# Tuning a minibinder against a bacterial phosphohydrolase

The target was a metal-dependent phosphohydrolase from Burkholderiaceae, or possibly one domain of it: MDKALLVALDERDADTSGHCLRVGLLAESLGRALGVRDDELGSLREAGFAHDIGKIAIPDRVLFKPGALDESEFRQMQTHSAIGERILASQGPQGPAHDRISEAVLHHHERFDGAGYPSGLKASDIPFWARIIAVADCFDAVTMTRPYHDPMPADNALDLIVAGSGTHFDPDVVSAFVTLMSV

The starting design was a helical minibinder of 69 residues: MDKKEIARLRKRVTPESVENMRKYFKSKGINLSDDEAFYLVLKVQDAQLAVNPGQVARQLNKFIEKIRR

In silico complex, binder last:
């Protein structure tokens, strides 16, 4: 992935940039626990680094809104997954690993039950790496340290993830994640 | 939140997600109302989307600590 894109995201929103870096590392660990091949783990990590790159195109008034988004703002925020895929595709032909990264970025908000976006993919139709990133993304989003807020303890975050098994998240990915975090 | 906003926000989550949240916490000895389960499902989505992430994570953790007691 182009380091310039990560720098641009960091300059606009350091919290999102830091989140993406942690998600990439966690997705790599989770992928390893799930049997992802050693020669693919670096690409899975890169998919995690890139998953929210599309937020660079979301207006400040939506991205940083303090309250709940209205319907048009919510739809606009949802576009970050497709925008992220489009940014990666604009880098030209990069090969199968890059295509797989782009696909994971596009689909990282699909839900295992088919109620996600942008395509409403269900179960195993969702790219495997996107299913991994979805769990890592959720965990980091609720546990990350913030300047004005105490982070959520890992046990509470695990409860939320397990409660989403089979609906929000792939049950096999959740099971591996619980095992990974149980040490 | 007023009733119109709640009805609109309910469209953002699935009934199955709300029921699974309720069933999970019931298995832990905690009986959530439908509205409480909906709140948890909605706030996880908000946190993952990064909508007010610091405020959402704090509210979510305070709620979970209350229900785990």
């Amino acid at each position: 992935m182009d380091k310039a894109l990560l720098v641009a995201l960091d300059e606009r929103d350091a919290d999102t940039s830091g989140h993406c870096l942690r998600v990439g590392l966690l997705a790599e660990s989770l992928g390893r626990a799930l049997g992802v091949r050693d020669d693919e783990l670096g690409s899975l990590r890169e998919a995690g680094f890139a998953h929210d790159i599309g937020k660079i195109a979301i207006p400040d008034r939506v991205l940083f809104k303090p309250g709940a988004l209205d319907e048009s703002e919510f739809r606009q925020m949802q576009t970050h997954s497709a925008i992220g895929e489009r940014i990666l595709a604009s880098q030209g032909p990069q090969g199968p690993a890059h295509d797989r990264i782009s696909e994971a970025v596009l689909h990282h908000h699909e839900r295992f039950d088919g109620a996600g976006y942008p395509s409403g993919l269900k179960a195993s139709d969702i790219p495997f790496w996107a299913r991994i990133i979805a769990v890592a993304d959720c965990f980091d989003a609720v546990t990350m340290t913030r300047p004005y807020h105490d982070p959520m303890p890992a046990d509470n975050a695990l409860d939320l993830i397990v409660a989403g098994s089979g609906t929000h998240f792939d049950p096999d990915v959740v099971s591996a994640f619980v095992t990974l975090m149980s040490v | 939140m007023d009733k119109k906003e709640i009805a609109r926000l309910r469209k953002r989550v699935t009934p199955e997600s709300v029921e699974n949240m309720r069933k999970y916490f019931k298995s832990k000895g905690i009986n959530l109302s439908d509205d409480e389960a909906f709140y948890l499902v909605l706030k996880v989505q908000d946190a993952q989307l990064a909508v007010n992430p610091g405020q959402v994570a704090r509210q979510l953790n305070k709620f979970i600590e209350k229900i785990r007691r």

On the target, the site ran from a loop and helix carrying Leu69 and Phe74, across Asp137, Cys138 and Ala141, to a helix presenting Asp159, Leu160 and Ala163. All structures and outcomes here were computed, not measured. Each step made one or more swaps in the best design so far, and the residues described as being touched belong to the target.

## Step 1: Position 48

Proline went in place of Gln48, a third-helix residue that hydrogen-bonded to target Asp137, His168 and the Ala134 backbone. This left the binder's predicted hold tighter, and the swap was kept. Pro48 rested against Asp137 and Ala141, and its backbone took over a hydrogen bond to target Lys55 from binder Leu49. A compact ring may have fitted this setting without the cost of burying a polar amide.

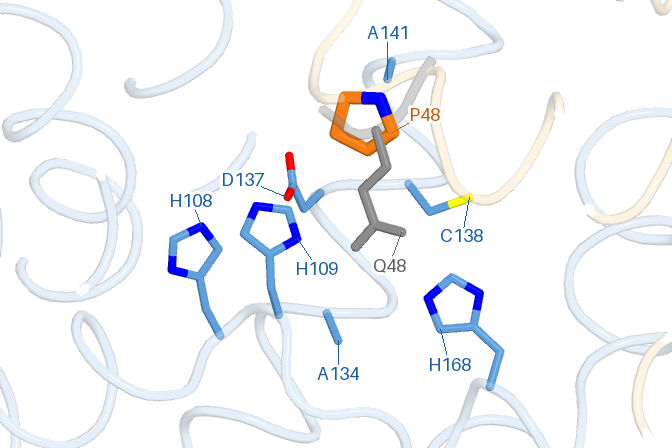
Proline in place of Gln48, with the old side chain gray, the new one orange and target residues, including Asp137 and Ala141, blue. Dashes in these pictures mark polar contacts in a single prediction; the description keeps to bonds found in a majority of the models.

## Step 2: Positions 14, 17 and 48

Valine replaced Thr14, alanine replaced Ser17 and glutamine replaced Pro48, residues that had hydrogen-bonded to target Asp113, Arg111 and Lys55, respectively. The modelled grip loosened. Gln48 bonded to His168, but Val14 and Ala17 only grazed the target, so losing two hydroxyl groups may have contributed.

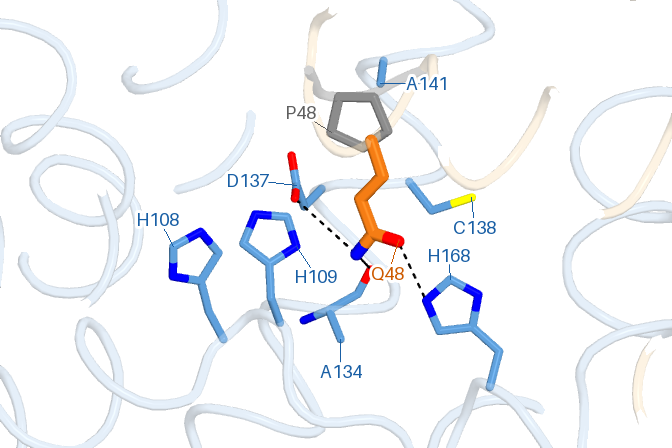
Glutamine in place of Pro48, near target Cys138 and His168.

## Step 3: Position 12

Tyrosine went in place of first-helix Arg12, which lay against target Phe74 and hydrogen-bonded to the Leu69 backbone. The swap weakened predicted affinity. Tyr12 kept the Phe74 contact but lost the bond, suggesting that an aromatic ring could do only part of arginine's job.

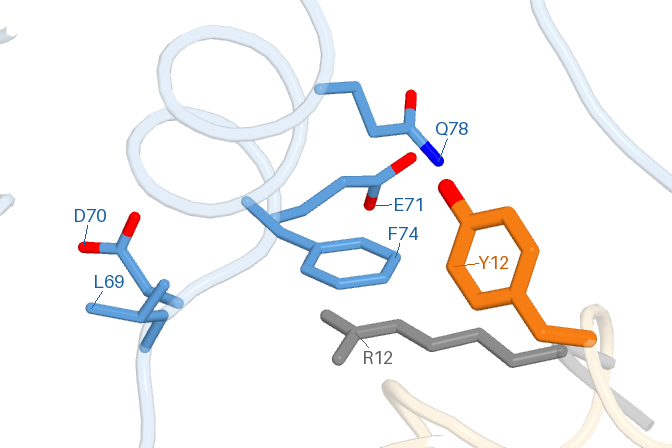
Tyrosine in place of Arg12, near target Leu69 and Phe74.

## Step 4: Positions 21, 52 and 58

Aspartate replaced Met21, glutamine replaced Asn52 and serine replaced Arg58. Met21 had touched target Leu160 and Ala163, Arg58 had bonded to His149, and Asn52 had no steady partner. Modelling suggested a large loss of affinity. The binder shifted, and all three new residues made scant contact. Putting a charge against a hydrophobic patch was a plausible cause, though it was not tested alone.

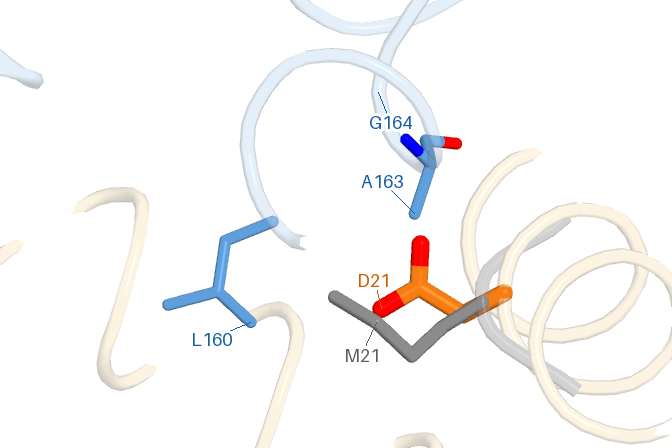
Aspartate in place of Met21, near target Leu160 and Ala163.

## Step 5: Positions 8, 48 and 57

Threonine went in place of Arg8, isoleucine in place of Pro48 and serine in place of Ala57, whose target contacts had included Glu71, Ala141 and Val142, respectively. The predicted hold stayed about as it was, and the swaps were dropped. Thr8 still met Glu71, Ile48 leaned on Cys138 and Ser57 bonded to the Val142 backbone. Losses elsewhere, including binder Gln45's bond to target Arg111, may have offset the gains.

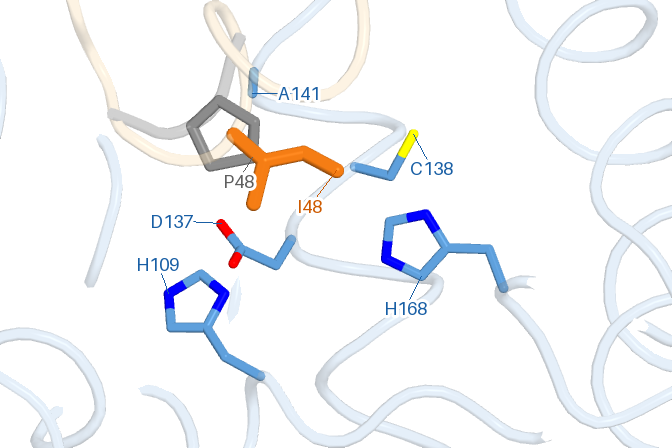
Isoleucine in place of Pro48, near target Cys138 and Ala141.

## Step 6: Positions 14, 48 and 65

Serine replaced Thr14, glutamate replaced Pro48 and aspartate replaced Glu65, which had bonded to target Asp113, Lys55 and Asn156, respectively. The computed grip slackened. Ser14 and Asp65 lost those hydrogen bonds. Glu48 bonded to His168 but brought a negative charge near target Asp137, possibly a further cost.

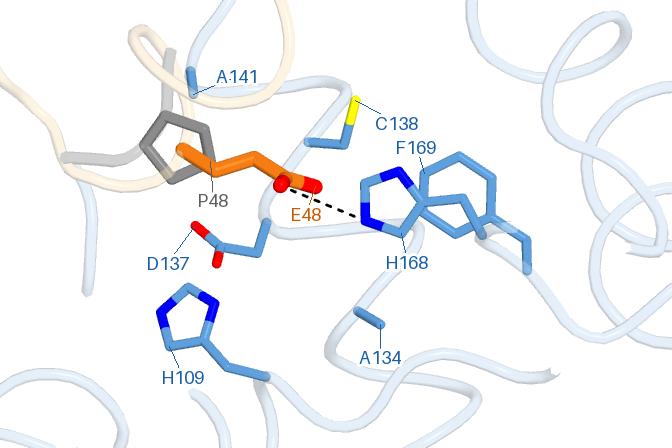
Glutamate in place of Pro48, near target Asp137 and His168.

## Step 7: Positions 14, 17 and 60

Tyrosine replaced Thr14, leucine replaced Ser17 and aspartate replaced Leu60. The two hydroxyl residues had bonded to target Asp113 and Arg111, while Leu60 lay against Met152. Predicted affinity fell sharply. The binder could not be placed reliably, so its new contacts were unknown. Added bulk at two polar sites and charge at a hydrophobic one were both possible causes.

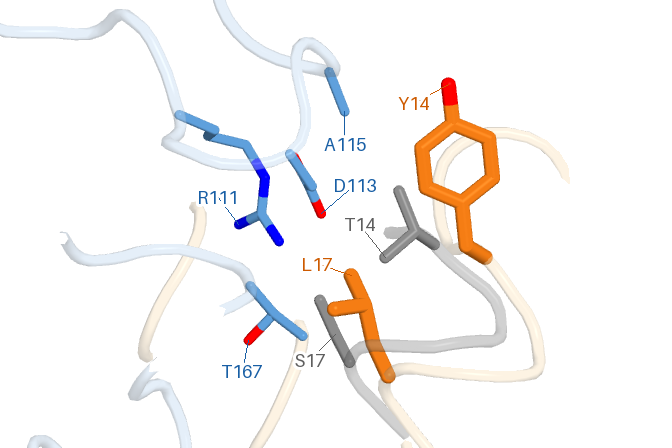
Leucine in place of Ser17 and tyrosine in place of Thr14, near target Arg111 and Asp113.

## Step 8: Position 12

Alanine went in place of Arg12, the partner of target Leu69 and Phe74. In the model, the binder lost affinity. Ala12 kept neither contact, presumably because a methyl group has neither arginine's reach nor its hydrogen-bond donors.

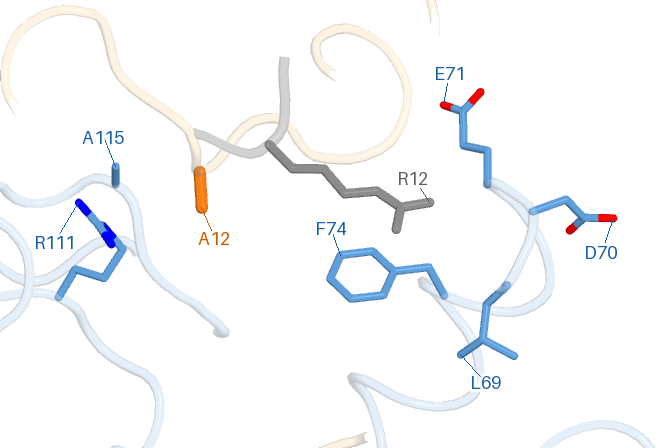
Alanine in place of Arg12, near target Leu69 and Phe74.

## Step 9: Positions 44, 58 and 68

Methionine went in place of third-helix Val44, and lysine in place of both Arg58 and Arg68. Val44 had touched target Leu160, Arg58 had bonded to His149, and Arg68 had formed a salt bridge with Asp159. The predicted hold became tighter, and all three swaps were carried forward.

Met44 reached Cys138, Val142 and Ile161 as well as Leu160. Lys68 kept the salt bridge and added a bond to Asn156, while Lys58 had no lasting contact. Fuller hydrophobic packing by the long, flexible methionine was a likely contributor, but no swap was isolated.

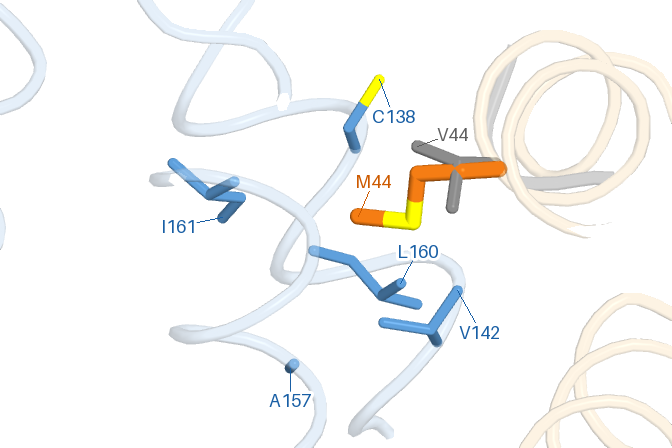
Methionine in place of Val44, near target Cys138, Val142 and Leu160.

## Step 10: Positions 16 and 48

Proline replaced Glu16, which skimmed target Thr167, and glutamine replaced Pro48, which sat against Asp137, Cys138 and Ala141. The modelled grip loosened. Pro16 stayed peripheral and Gln48 bonded to His168. Binder Phe25 and Leu40 both lost touch with target Leu160, which may have mattered.

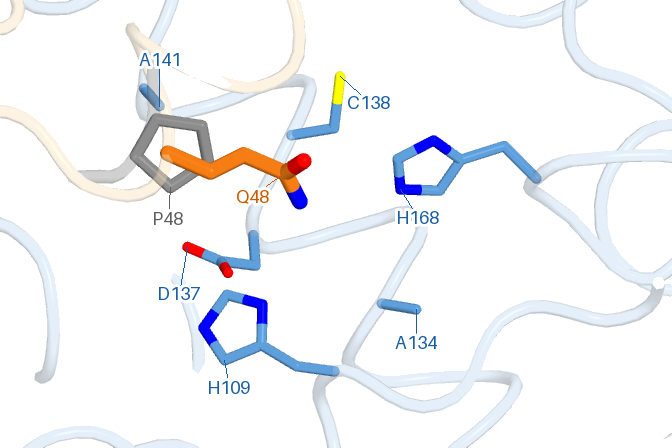
Glutamine in place of Pro48, near target Asp137, Cys138 and His168.

## Step 11: Positions 9, 12 and 55

Histidine replaced Leu9, tyrosine replaced Arg12 and leucine replaced Gln55. Only Arg12 had steady partners: target Leu69, Phe74 and, through a salt bridge, Glu71. The swaps greatly weakened predicted affinity. Tyr12 retained only Phe74, His9 brushed Leu69 and Leu55 met His149. Binder Lys11 paired with target Glu71 but came close to Arg75, so repulsion may have compounded the loss of Arg12.

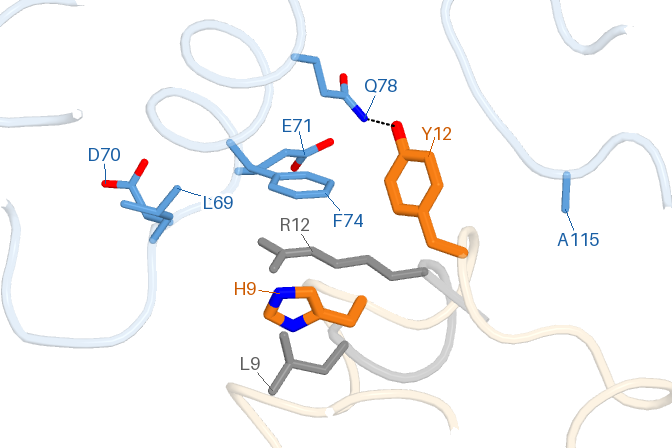
Tyrosine in place of Arg12 and histidine in place of Leu9, near target Leu69, Glu71 and Phe74.

## Step 12: Positions 21 and 40

Phenylalanine went in place of second-helix Met21, and methionine in place of Leu40. Both old residues had touched target Leu160, and Met21 also met Ala163. Modelling suggested a gain in affinity, and this became the best design so far. Phe21 covered the same pair, Met40 made little contact, and binder Met44 now reached target His168 and Phe169. A broad, rigid ring may have suited the hydrophobic patch better than a flexible chain.

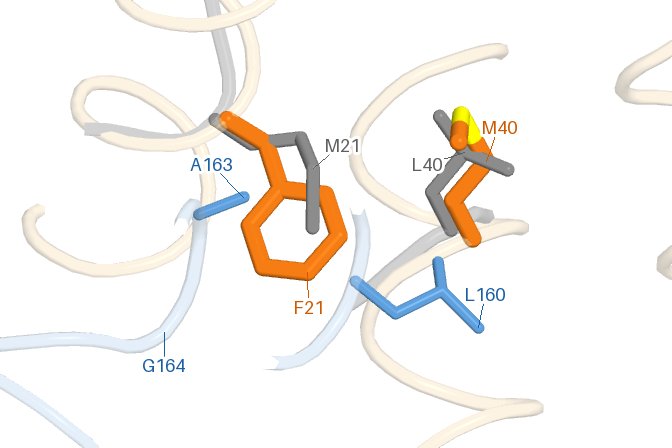
Phenylalanine in place of Met21 and methionine in place of Leu40, near target Leu160 and Ala163.

## Step 13: Positions 12 and 21

Tyrosine replaced Arg12, by now bonded to the backbones of target Leu69 and Asp70, and methionine replaced Phe21 over Leu160 and Ala163. The predicted hold was far looser. Met21 kept those contacts, but Tyr12 merely brushed Glu71. The drop exceeded that in step 3, consistent with a contribution from Phe21.

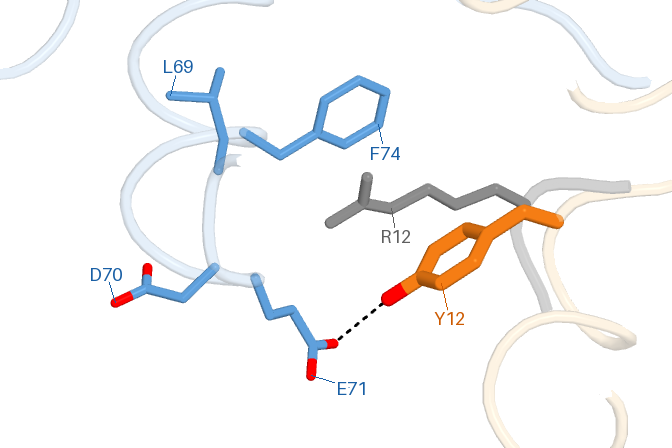
Tyrosine in place of Arg12, near target Leu69, Asp70 and Glu71.

## Step 14: Position 48

Glutamine alone went in place of Pro48, which touched target Lys55, Asp137 and Ala141. The computed grip neither tightened nor loosened appreciably, and proline stayed. Gln48 lay against Cys138, and binder Leu49 resumed the bond to Lys55. Proline's earlier advantage apparently depended on the rest of the interface.

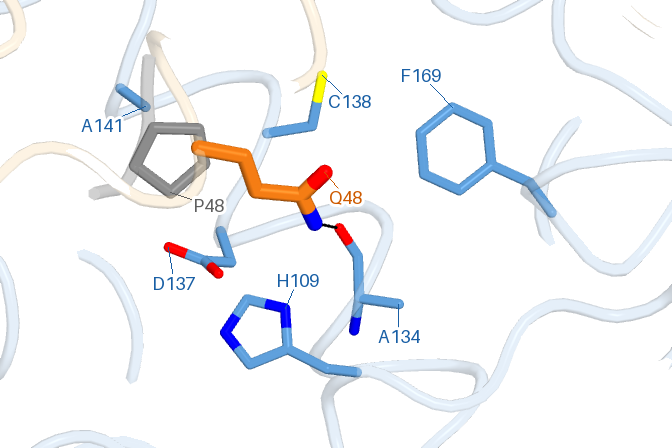
Glutamine in place of Pro48, near target Asp137, Cys138 and Ala141.

## Step 15: Positions 17, 21 and 48

Alanine replaced Ser17, methionine replaced Phe21 and glutamine replaced Pro48, whose target contacts had included Thr167, Leu160 and Ala141, respectively. Predicted affinity declined. Ala17 hardly reached the target, Met21 covered the usual patch and Gln48 bonded to Ala134 and His168. Since glutamine alone had changed little, the other two swaps were the likelier causes.

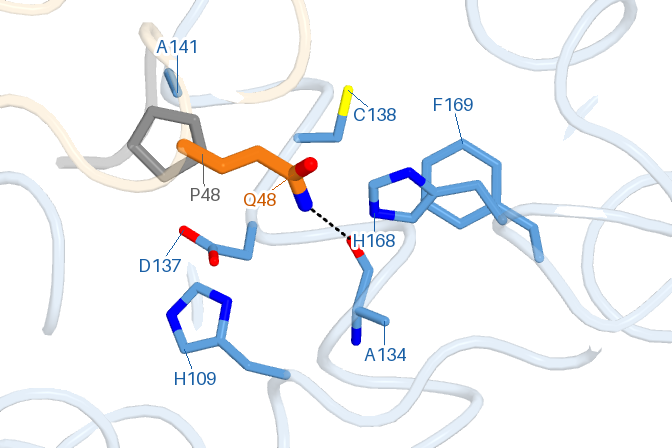
Glutamine in place of Pro48, near target Ala134 and His168.

## Step 16: Positions 12, 55 and 60

Tyrosine replaced Arg12, leucine replaced Gln55 and alanine replaced Leu60. Arg12 had held the target's Leu69 loop, Gln55 had no regular partner, and Leu60 had covered Met152 and Leu160. The model indicated a large loss of affinity. Tyr12 kept only Phe74, Leu55 found no partner and Ala60 scarcely reached Met152. Weakening both ends of the interface probably explained the drop.

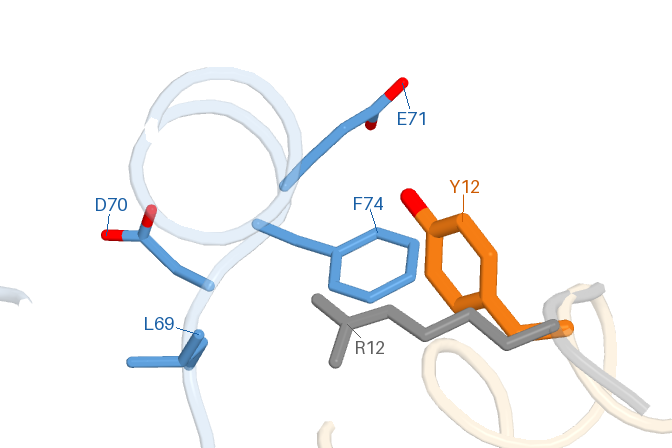
Tyrosine in place of Arg12, near target Leu69, Asp70 and Phe74.

## Step 17: Positions 21, 53 and 54

Isoleucine replaced Phe21, leucine replaced Pro53 and serine replaced Gly54. Phe21 had covered target Leu160 and Ala163, Pro53 had met Ala141 and Met144, and Gly54 had made only glancing contact. The predicted hold was much looser. No trustworthy arrangement emerged, so contacts could not explain the result, though larger residues may have crowded the start of the fourth helix.

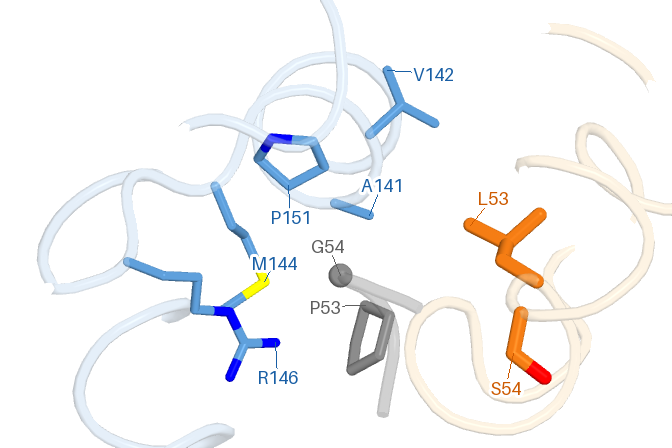
Leucine in place of Pro53 and serine in place of Gly54, overlaid on the earlier design's pose near target Ala141 and Met144.

## Step 18: Positions 16, 48 and 55

Proline replaced Glu16, glutamine replaced Pro48 and leucine replaced Gln55. Only Pro48 had made firm contacts, with target Lys55, Asp137 and Ala141. The modelled grip was about the same, and the swaps were not kept. Gln48 touched Cys138 as in step 14, while Pro16 and Leu55 were probably too peripheral to matter much.

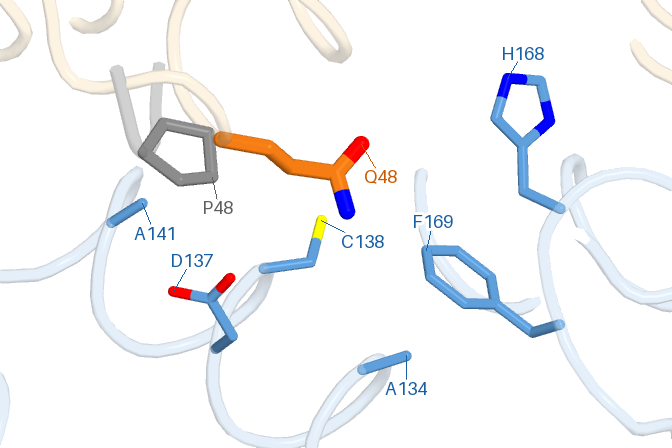
Glutamine in place of Pro48, near target Cys138 and Ala141.

## The best design

The design from step 12 was the best overall and was predicted to bind far better than the start. It carried the swaps to Phe21, Met40, Met44, Pro48, Lys58 and Lys68.

Its sequence was: MDKKEIARLRKRVTPESVENFRKYFKSKGINLSDDEAFYMVLKMQDAPLAVNPGQVAKQLNKFIEKIKR

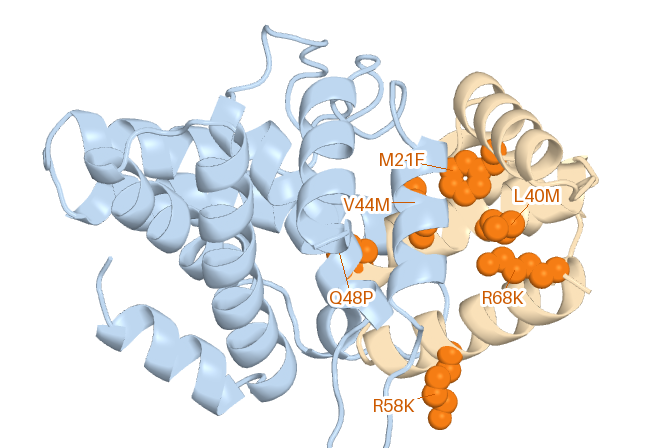
The final complex, with the target pale blue, the binder pale orange and side chains that differ from the start as orange spheres.

## What this target wants from a binder

The predictions favored hydrophobic cover around target Leu160, supplied by binder Phe21, Met44, Leu60 and Ile64. Polar residues lined that patch, with binder Tyr24, Lys28 and Lys68 engaging target Asp159, and binder Asn61 and Glu65 bonding to target Asn156. At the other end, they favored arginine at position 12, able both to lie on target Phe74 and to hydrogen-bond to the neighboring loop's backbone. In the middle, proline suited position 48, although glutamine matched it in the final design.

The predictions disfavored tyrosine or alanine at position 12. On less direct evidence from combined swaps, they also argued against aspartate at 21 or 60, alanine at 60, larger residues at 53 and 54, and giving up the small hydroxyl side chains at 14 and 17.